Tuning a minibinder against a Poribacteria homing endonuclease

The target is a LAGLIDADG homing endonuclease domain-containing protein from a Poribacteria bacterium, possibly just one domain of it: MNFVDAVRSTPEIANGLKAGLQALGANSNKVKGYVPRDLKGSVDIDTCLKYLYPNDPRWDYVFGYKNNIYYVEVHQGKISEVESVIAKFNWLRRWCQGTKLEDLKDRSTYHWVSTKGTDTIRKGSRHRRRLDQNGIHGPSSGLRPDTIP

The starting minibinder has 65 residues: VTDEEFDRLVSEAISEEEFRRYNGRQLESALRFIKYNFRKGELSAEQTRELARIALETARRRQAR

Modelled complex:
């Protein structure tokens, strides 16, 4: 099972599969340092699912790169937004459980990428611990997928 | 576009039996939003049928968990 197969097997998002990072639109410039031919495609999860889950805190994007899956939330990088980003992550995890993307969970990482300046969330703080407990990277100004283990 | 036209498109996408079996807050919420956007002209008839079918299958999948 690869990224493209998982997306194509998920009717809610299958029609939203785009080449490379195209589904991220203007936010594609927040992903850096990749080898273009190793991109497997992308989906704008928020837009694809807005008609089905109009009142839910939807996560923004996902893309495949090499053998790995990168979920990207482009969100104001303020410490006051930590609970909102965690809520979107929790929604994403519940949504994935009903899809073939869950089969790829072990190759998936979750990234909070800031829209403007990025607050420092101090190492050892309650907010940092909560983000780490959920495996949420960031907030950061960009994502370099080859640096993610 | 009319409520009757929307109802026809939904009936083409979802059988009466399927609707009875899987209707609930999830499906109702999705269909309400789809209807709103159809009436606004933001969705074509084909898009509306497709979204209605996907909404049913989503509700079925969520109910089965």
């Amino acid at each position: 099972m690869n990224f493209v197969d998982a997306v194509r097997s998920t009717p809610e998002i299958a029609n939203g599969l785009k080449a490379g990072l195209q589904a991220l639109g203007a936010n594609s410039n927040k992903v850096k340092g990749y080898v273009p031919r190793d991109l497997k495609g992308s989906v704008d999860i928020d837009t694809c699912l807005k008609y089905l889950y109009p009142n839910d805190p939807r996560w923004d994007y996902v893309f495949g790169y090499k053998n790995n899956i990168y979920y990207v939330e482009v969100h104001q990088g303020k410490i006051s937004e930590v609970e909102s980003v965690i809520a979107k992550f929790n929604w994403l995890r519940r949504w994935c459980q009903g899809t073939k993307l869950e089969d790829l969970k072990d190759r998936s990482t979750y990234h909070w990428v800031s829209t403007k300046g990025t607050d420092t969330i101090r190492k050892g703080s309650r907010h940092r611990r909560r983000l780490d407990q959920n495996g949420i990277h960031g907030p950061s100004s960009g994502l370099r997928p080859d640096t993610i283990p | 576009v009319t409520d009757e036209e929307f109802d026809r498109l939904v009936s083409e996408a979802i059988s009466e039996e399927e609707f009875r079996r899987y209707n609930g807050r999830q499906l109702e919420s999705a269909l309400r939003f789809i209807k709103y956007n159809f009436r606004k002209g933001e969705l074509s008839a084909e898009q509306t049928r497709e979204l209605a079918r996907i909404a049913l299958e989503t509700a079925r999948r969520r109910q089965a968990r």

The site on the target includes the stretch from Lys50 to Asn55, the loop residues Pro11 and Glu12, and a patch made of Arg94, Trp95, Gln97, Gly98 and Thr99. The binder faces it mainly with its third and fourth helices. Every structure and binding change here is a computer prediction, and none has been measured. Each design adds one mutation to the template, meaning the best binder so far.

1. The binder's Asn37, on helix 3, rests against the target's Tyr51. True or false: Asn37 to Ser changes predicted binding very little? True. Serine still reaches Tyr51, which suggests that this contact does not need the longer amide side chain. With nothing gained, the template stays as it is.

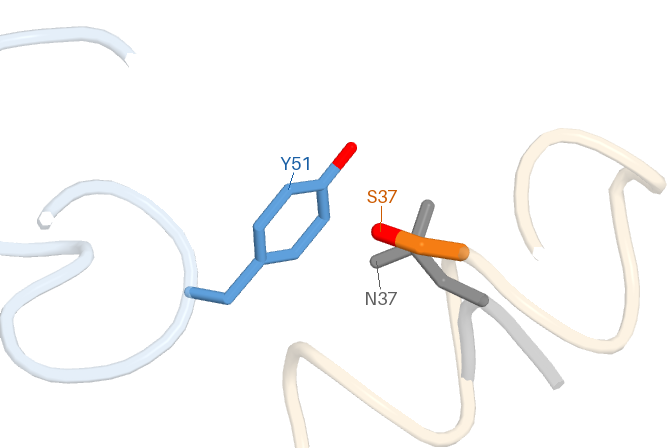
Asn37 to Ser beside the target's Tyr51, with the old side chain in gray, the new one in orange and target residues in blue. Dashes in these pictures mark polar contacts in a single prediction; some don't hold up in repeat predictions, and the text doesn't count them.

2. Ile34, also on the binder's helix 3, only grazes the target's Tyr51. Does Ile34 to Glu bring about stronger predicted binding? No, binding weakens, and the complex can no longer be placed reliably. So faint a contact hardly explains the loss, but a charge may be unwelcome among the hydrophobic residues around Tyr51, or the isoleucine may support the binder's own fold.

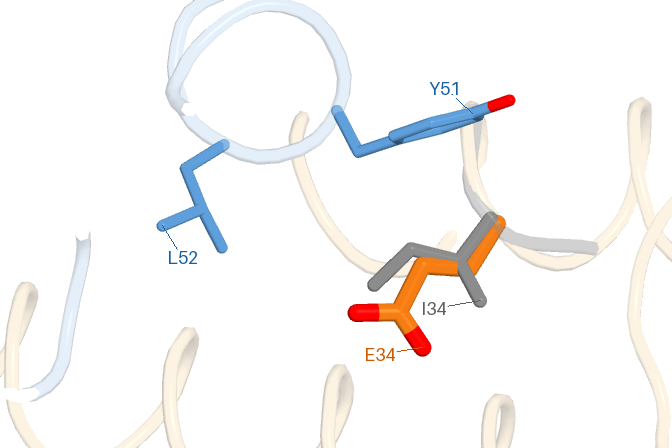
Ile34 to Glu, laid onto the template's pose, with the target's Tyr51 and Leu52.

3. On helix 4, the binder's Leu51 lies against the target's Tyr51. What does Leu51 to Gly do to predicted affinity? It lowers it, leaving the binding geometry uncertain. Glycine offers no side chain to cover the aromatic ring and also tends to destabilize helices, so either effect could be responsible.

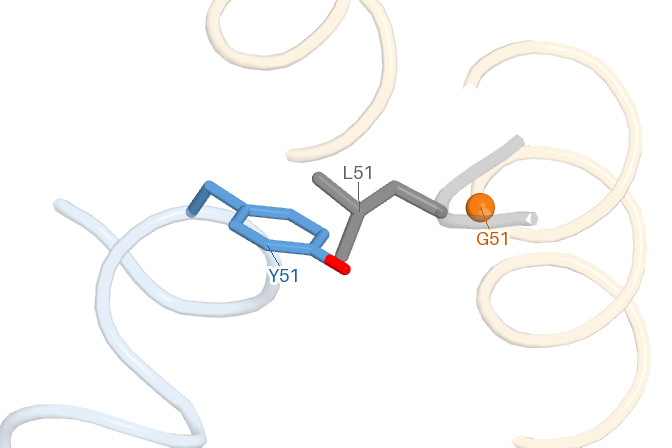
The binder's Leu51 to Gly, next to the target's Tyr51.

4. Leu43 reaches the target's Tyr51 from the loop between the binder's third and fourth helices. Would Leu43 to Gln make the binder better? Probably not; it looks worse, and no dependable arrangement of the two proteins emerges. Glutamine is not far from leucine in size, but its polar amide may be a poor partner for the ring.

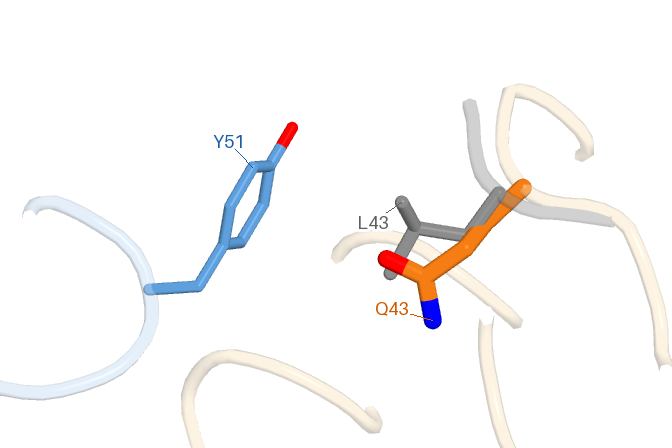
Leu43 to Gln, superimposed on the template's pose, with the target's Tyr51.

5. The template still has Leu43 against the target's Tyr51. Is predicted binding better after Leu43 to Met, or not? It's worse, again without a trustworthy pose. Methionine is hydrophobic, so polarity alone cannot account for both results at this position. Glutamine and methionine are both longer and more flexible than leucine, which suggests that its compact, branched shape matters.

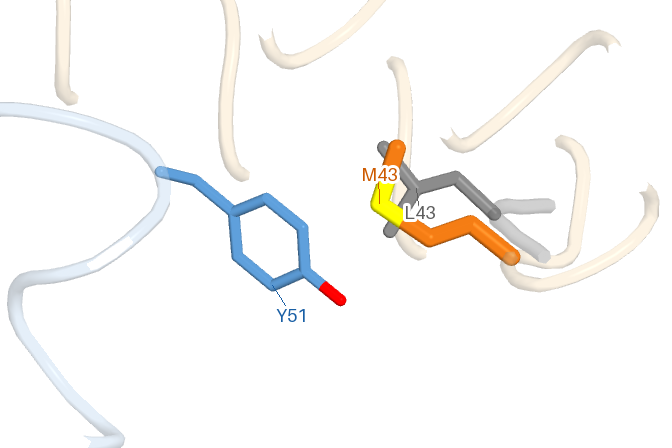
Leu43 to Met near the target's Tyr51.

6. Ile54, on the binder's helix 4, touches the target's Pro11, Glu12 and Leu52. Suppose we need a binder at least as good as the template: does Ile54 to Trp clear that bar? No, it is predicted to fall short, and its placement on the target is doubtful. The indole ring is probably too bulky for the space between these residues.

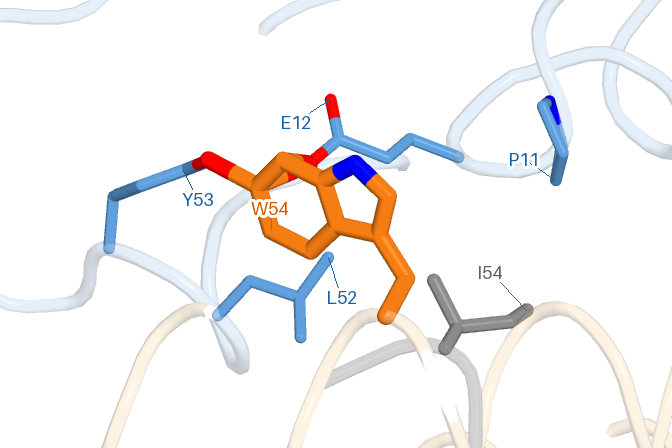
Ile54 to Trp among the target's Pro11, Glu12, Leu52 and Tyr53.

7. The binder's Gln26, on helix 3, hydrogen-bonds to the backbone of the target's Leu52 and leans on Tyr53. True or false: Gln26 to Val leaves predicted binding much the same? False; binding deteriorates, and the model cannot settle on a pose. Valine is shorter, cannot make that hydrogen bond and is less comfortable in a helix, any of which could contribute.

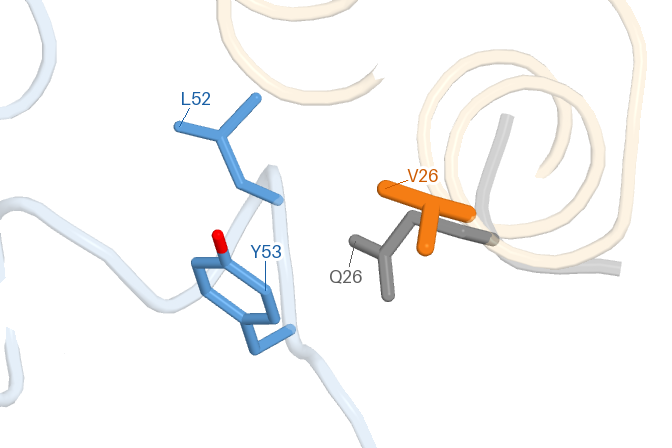
Gln26 to Val beside the target's Leu52 and Tyr53.

8. Ser11, on the binder's first helix, makes no lasting contact with the target. Does Ser11 to Ala strengthen predicted binding? No; it roughly matches the template. That fits a position away from the interface, although this design's pose is uncertain, so the tie deserves some caution. The starting binder remains the template.

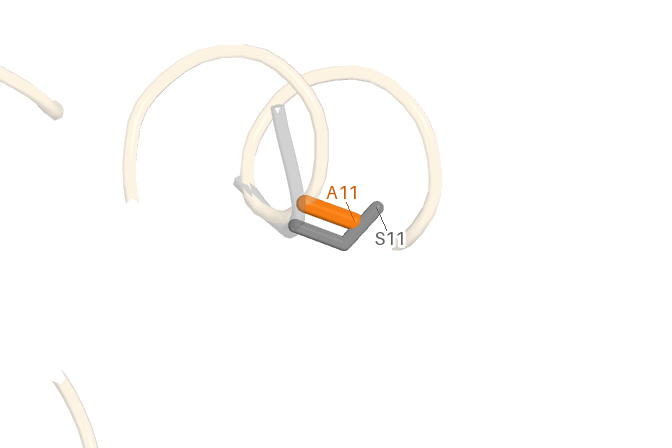
The binder's Ser11 to Ala, with no target residue close enough to draw.

9. Arg65, the binder's last residue, just brushes the target's Arg94, Gln97 and Gly98. What does Arg65 to Met do to predicted affinity? It raises it. Methionine settles against Gln97 and Gly98, where a flexible, nonpolar chain can plausibly lie close to the surface. Removing a positive charge near the target's Arg94 may help too. This design becomes the template.

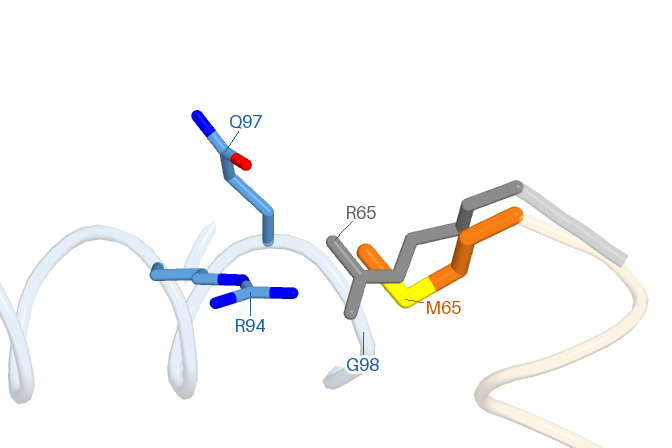
Arg65 to Met by the target's Arg94, Gln97 and Gly98.

10. Thr58, on the binder's helix 4, hydrogen-bonds to the target's Glu12 and presses against both Glu12 and Tyr53. Would Thr58 to Ser make the binder better? Probably, yes: predicted binding improves. Serine keeps the hydrogen bond while giving up the packing contacts. The hydroxyl therefore seems to be the useful part, and threonine's methyl group may crowd the site. Ser58 joins Met65 in the template.

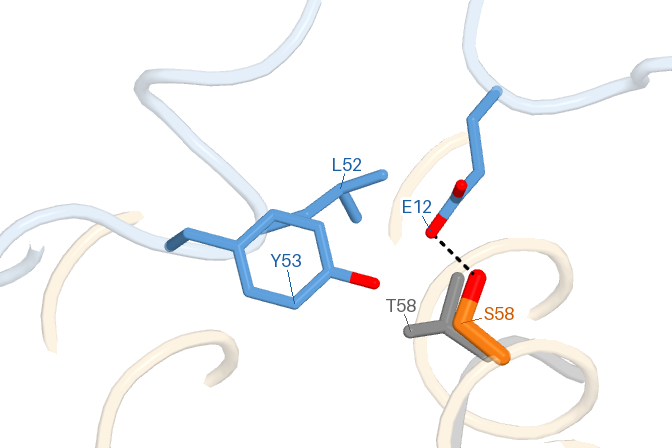
Thr58 to Ser with the target's Glu12, Leu52 and Tyr53.

11. In the current template, the binder's Ile54 touches the target's Glu12 and Leu52. Is predicted binding better after Ile54 to Leu, or not? Better, yes. Leucine keeps the contact with Leu52 and meets Pro11 in place of Glu12, a more natural partner for a hydrocarbon side chain. Taken with the tryptophan result, this suggests that the space rewards a change of shape but has little room for extra bulk. Leu54 is carried forward.

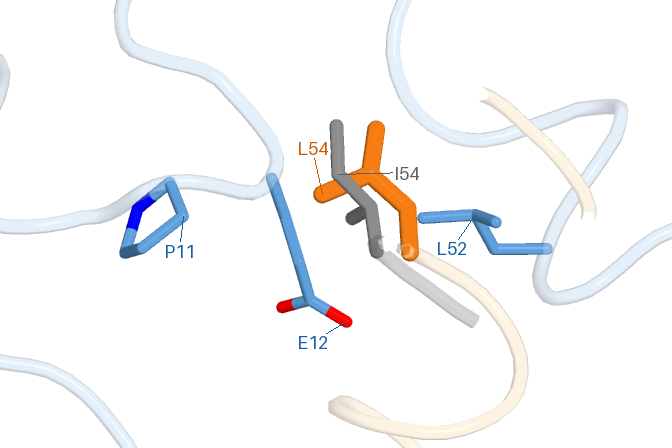
Ile54 to Leu among the target's Pro11, Glu12 and Leu52.

12. Ala30 sits within the binder's helix 3, against the target's Leu52. If we need to at least match the template, does Ala30 to Pro clear the bar? No, it is predicted to fall far short. Proline still touches Leu52, and the binder's Ser29 gains a hydrogen bond to the target's Asn55, but the binder's Gln26 loses its contact with the target's Tyr53. Proline lacks the backbone NH that a helix relies on, so it probably distorts this part of the binding surface.

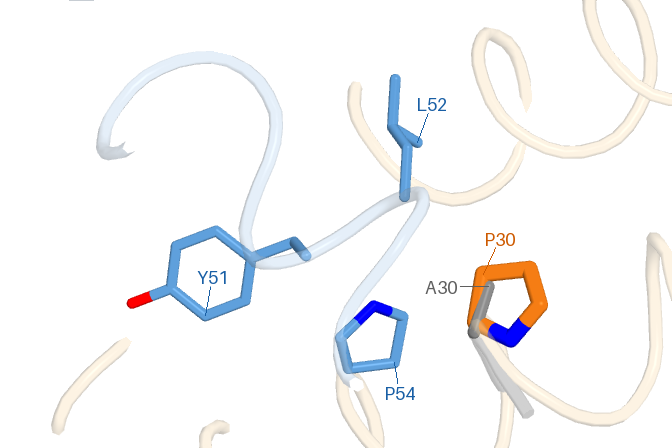
Ala30 to Pro near the target's Tyr51, Leu52 and Pro54.

13. Arg62, on the binder's helix 4, forms a salt bridge with the target's Glu12. It also hydrogen-bonds to Tyr53 and to the backbone of Arg94 and Trp95, and lies against Trp95. True or false: Arg62 to Glu has little effect on predicted binding? False; binding deteriorates sharply, and no reliable pose remains. Glutamate cannot donate those hydrogen bonds and would put a negative charge near Glu12, likely replacing attraction with repulsion.

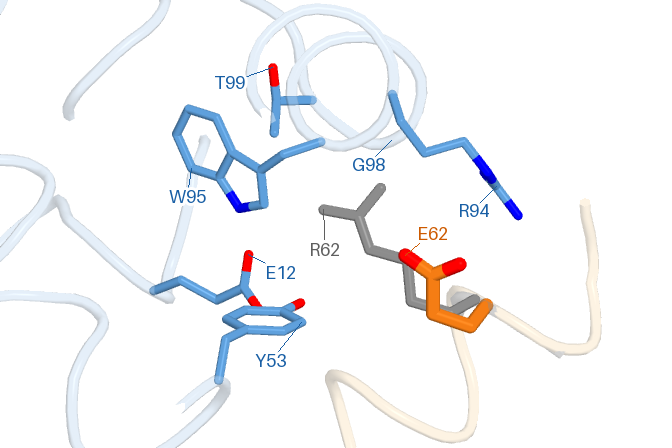
Arg62 to Glu, laid onto the template's pose, with target residues including Glu12, Tyr53, Arg94 and Trp95.

14. The binder's Phe33, on helix 3, lies across the target's Lys50, Tyr51 and Pro54. Does Phe33 to Tyr give stronger predicted binding? No; it is about level with the template. Tyrosine touches the same residues, so the ring appears to do the work and the added hydroxyl is merely tolerated. The template keeps Phe33.

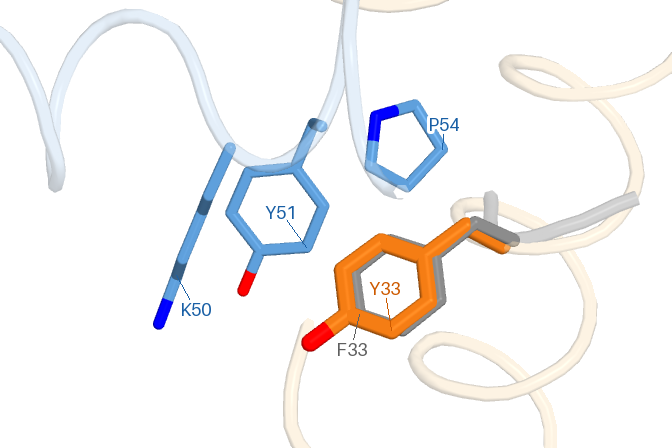
Phe33 to Tyr against the target's Lys50, Tyr51 and Pro54.

15. Gln63, near the end of the binder's helix 4, has no consistent contact with the target. What does Gln63 to Ala do to predicted affinity? It leaves it essentially unchanged. Alanine makes no regular contact either and suits a helix, so there is probably little to gain or lose. The template keeps Gln63.

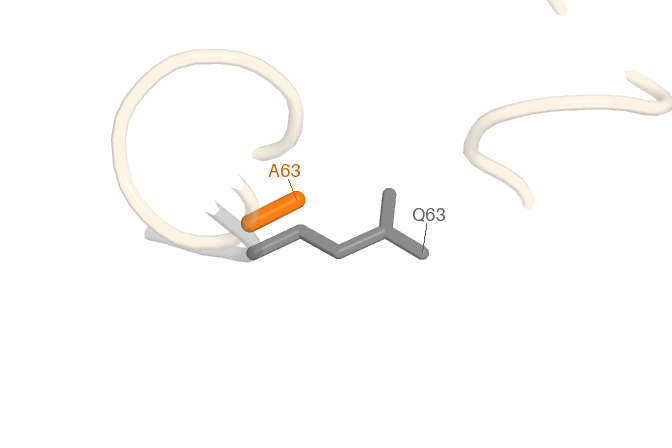
Gln63 to Ala, with no target residue near enough to show.

16. Lys40, on the binder's helix 3, also stays largely clear of the target. Would Lys40 to Ser make the binder better? Probably not; predicted binding looks unchanged. Serine does not engage the target either, which suggests that this positive charge contributes little. The mutation is not kept.

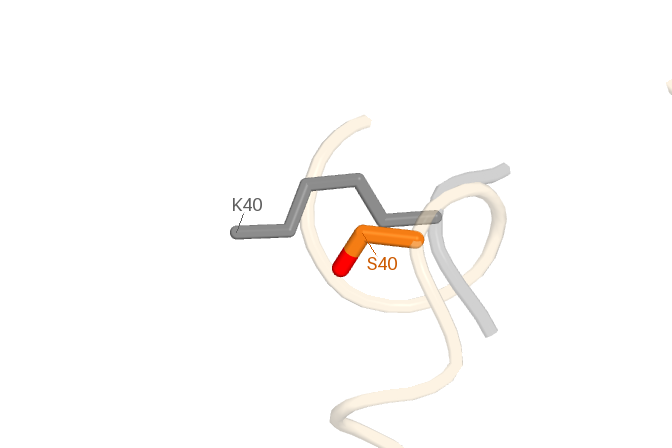
Lys40 to Ser, with no target residue within drawing range.

The best binder overall is design 11, which combines Arg65 to Met, Thr58 to Ser and Ile54 to Leu. It is predicted to bind far better than the starting binder, and its interface is modelled with confidence.

Its sequence is: VTDEEFDRLVSEAISEEEFRRYNGRQLESALRFIKYNFRKGELSAEQTRELARLALESARRRQAM

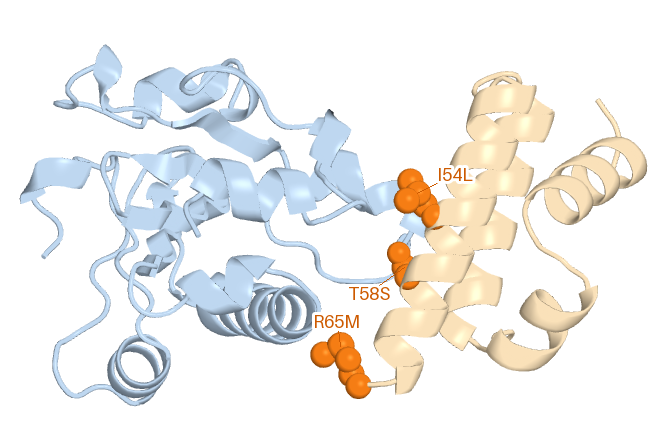
The final complex, with the target in pale blue, the binder in pale orange and the side chains that differ from the start as orange spheres.

So what does this target want? Around its Tyr51, the predictions favor a largely hydrophobic cradle from the binder: leucine at 43 and 51, isoleucine at 34 and an aromatic ring at 33, with either asparagine or serine at 37. Against the target's Leu52 and Pro11, they favor leucine at binder position 54. Alanine at 30 also meets Leu52, and glutamine at 26 rests on Tyr53, though its hydrogen bond is absent from the final model.

Around the target's Glu12, the predictions favor a small hydroxyl side chain at binder position 58 and arginine at 62, which also reaches Tyr53, Arg94 and Trp95. The binder's Arg61 adds a salt bridge to Glu12 and a hydrogen bond to the Gly98 backbone, but its importance is untested. At binder position 65, methionine is preferred to arginine against the target's Gln97 and Gly98.

The predictions argue most strongly against proline at binder position 30 and a reversed charge at 62. They also disfavor glutamate at 34, glycine at 51, valine at 26, tryptophan at 54, and either glutamine or methionine at 43. Away from the interface, the mutations tried at 11, 40 and 63 make little predicted difference.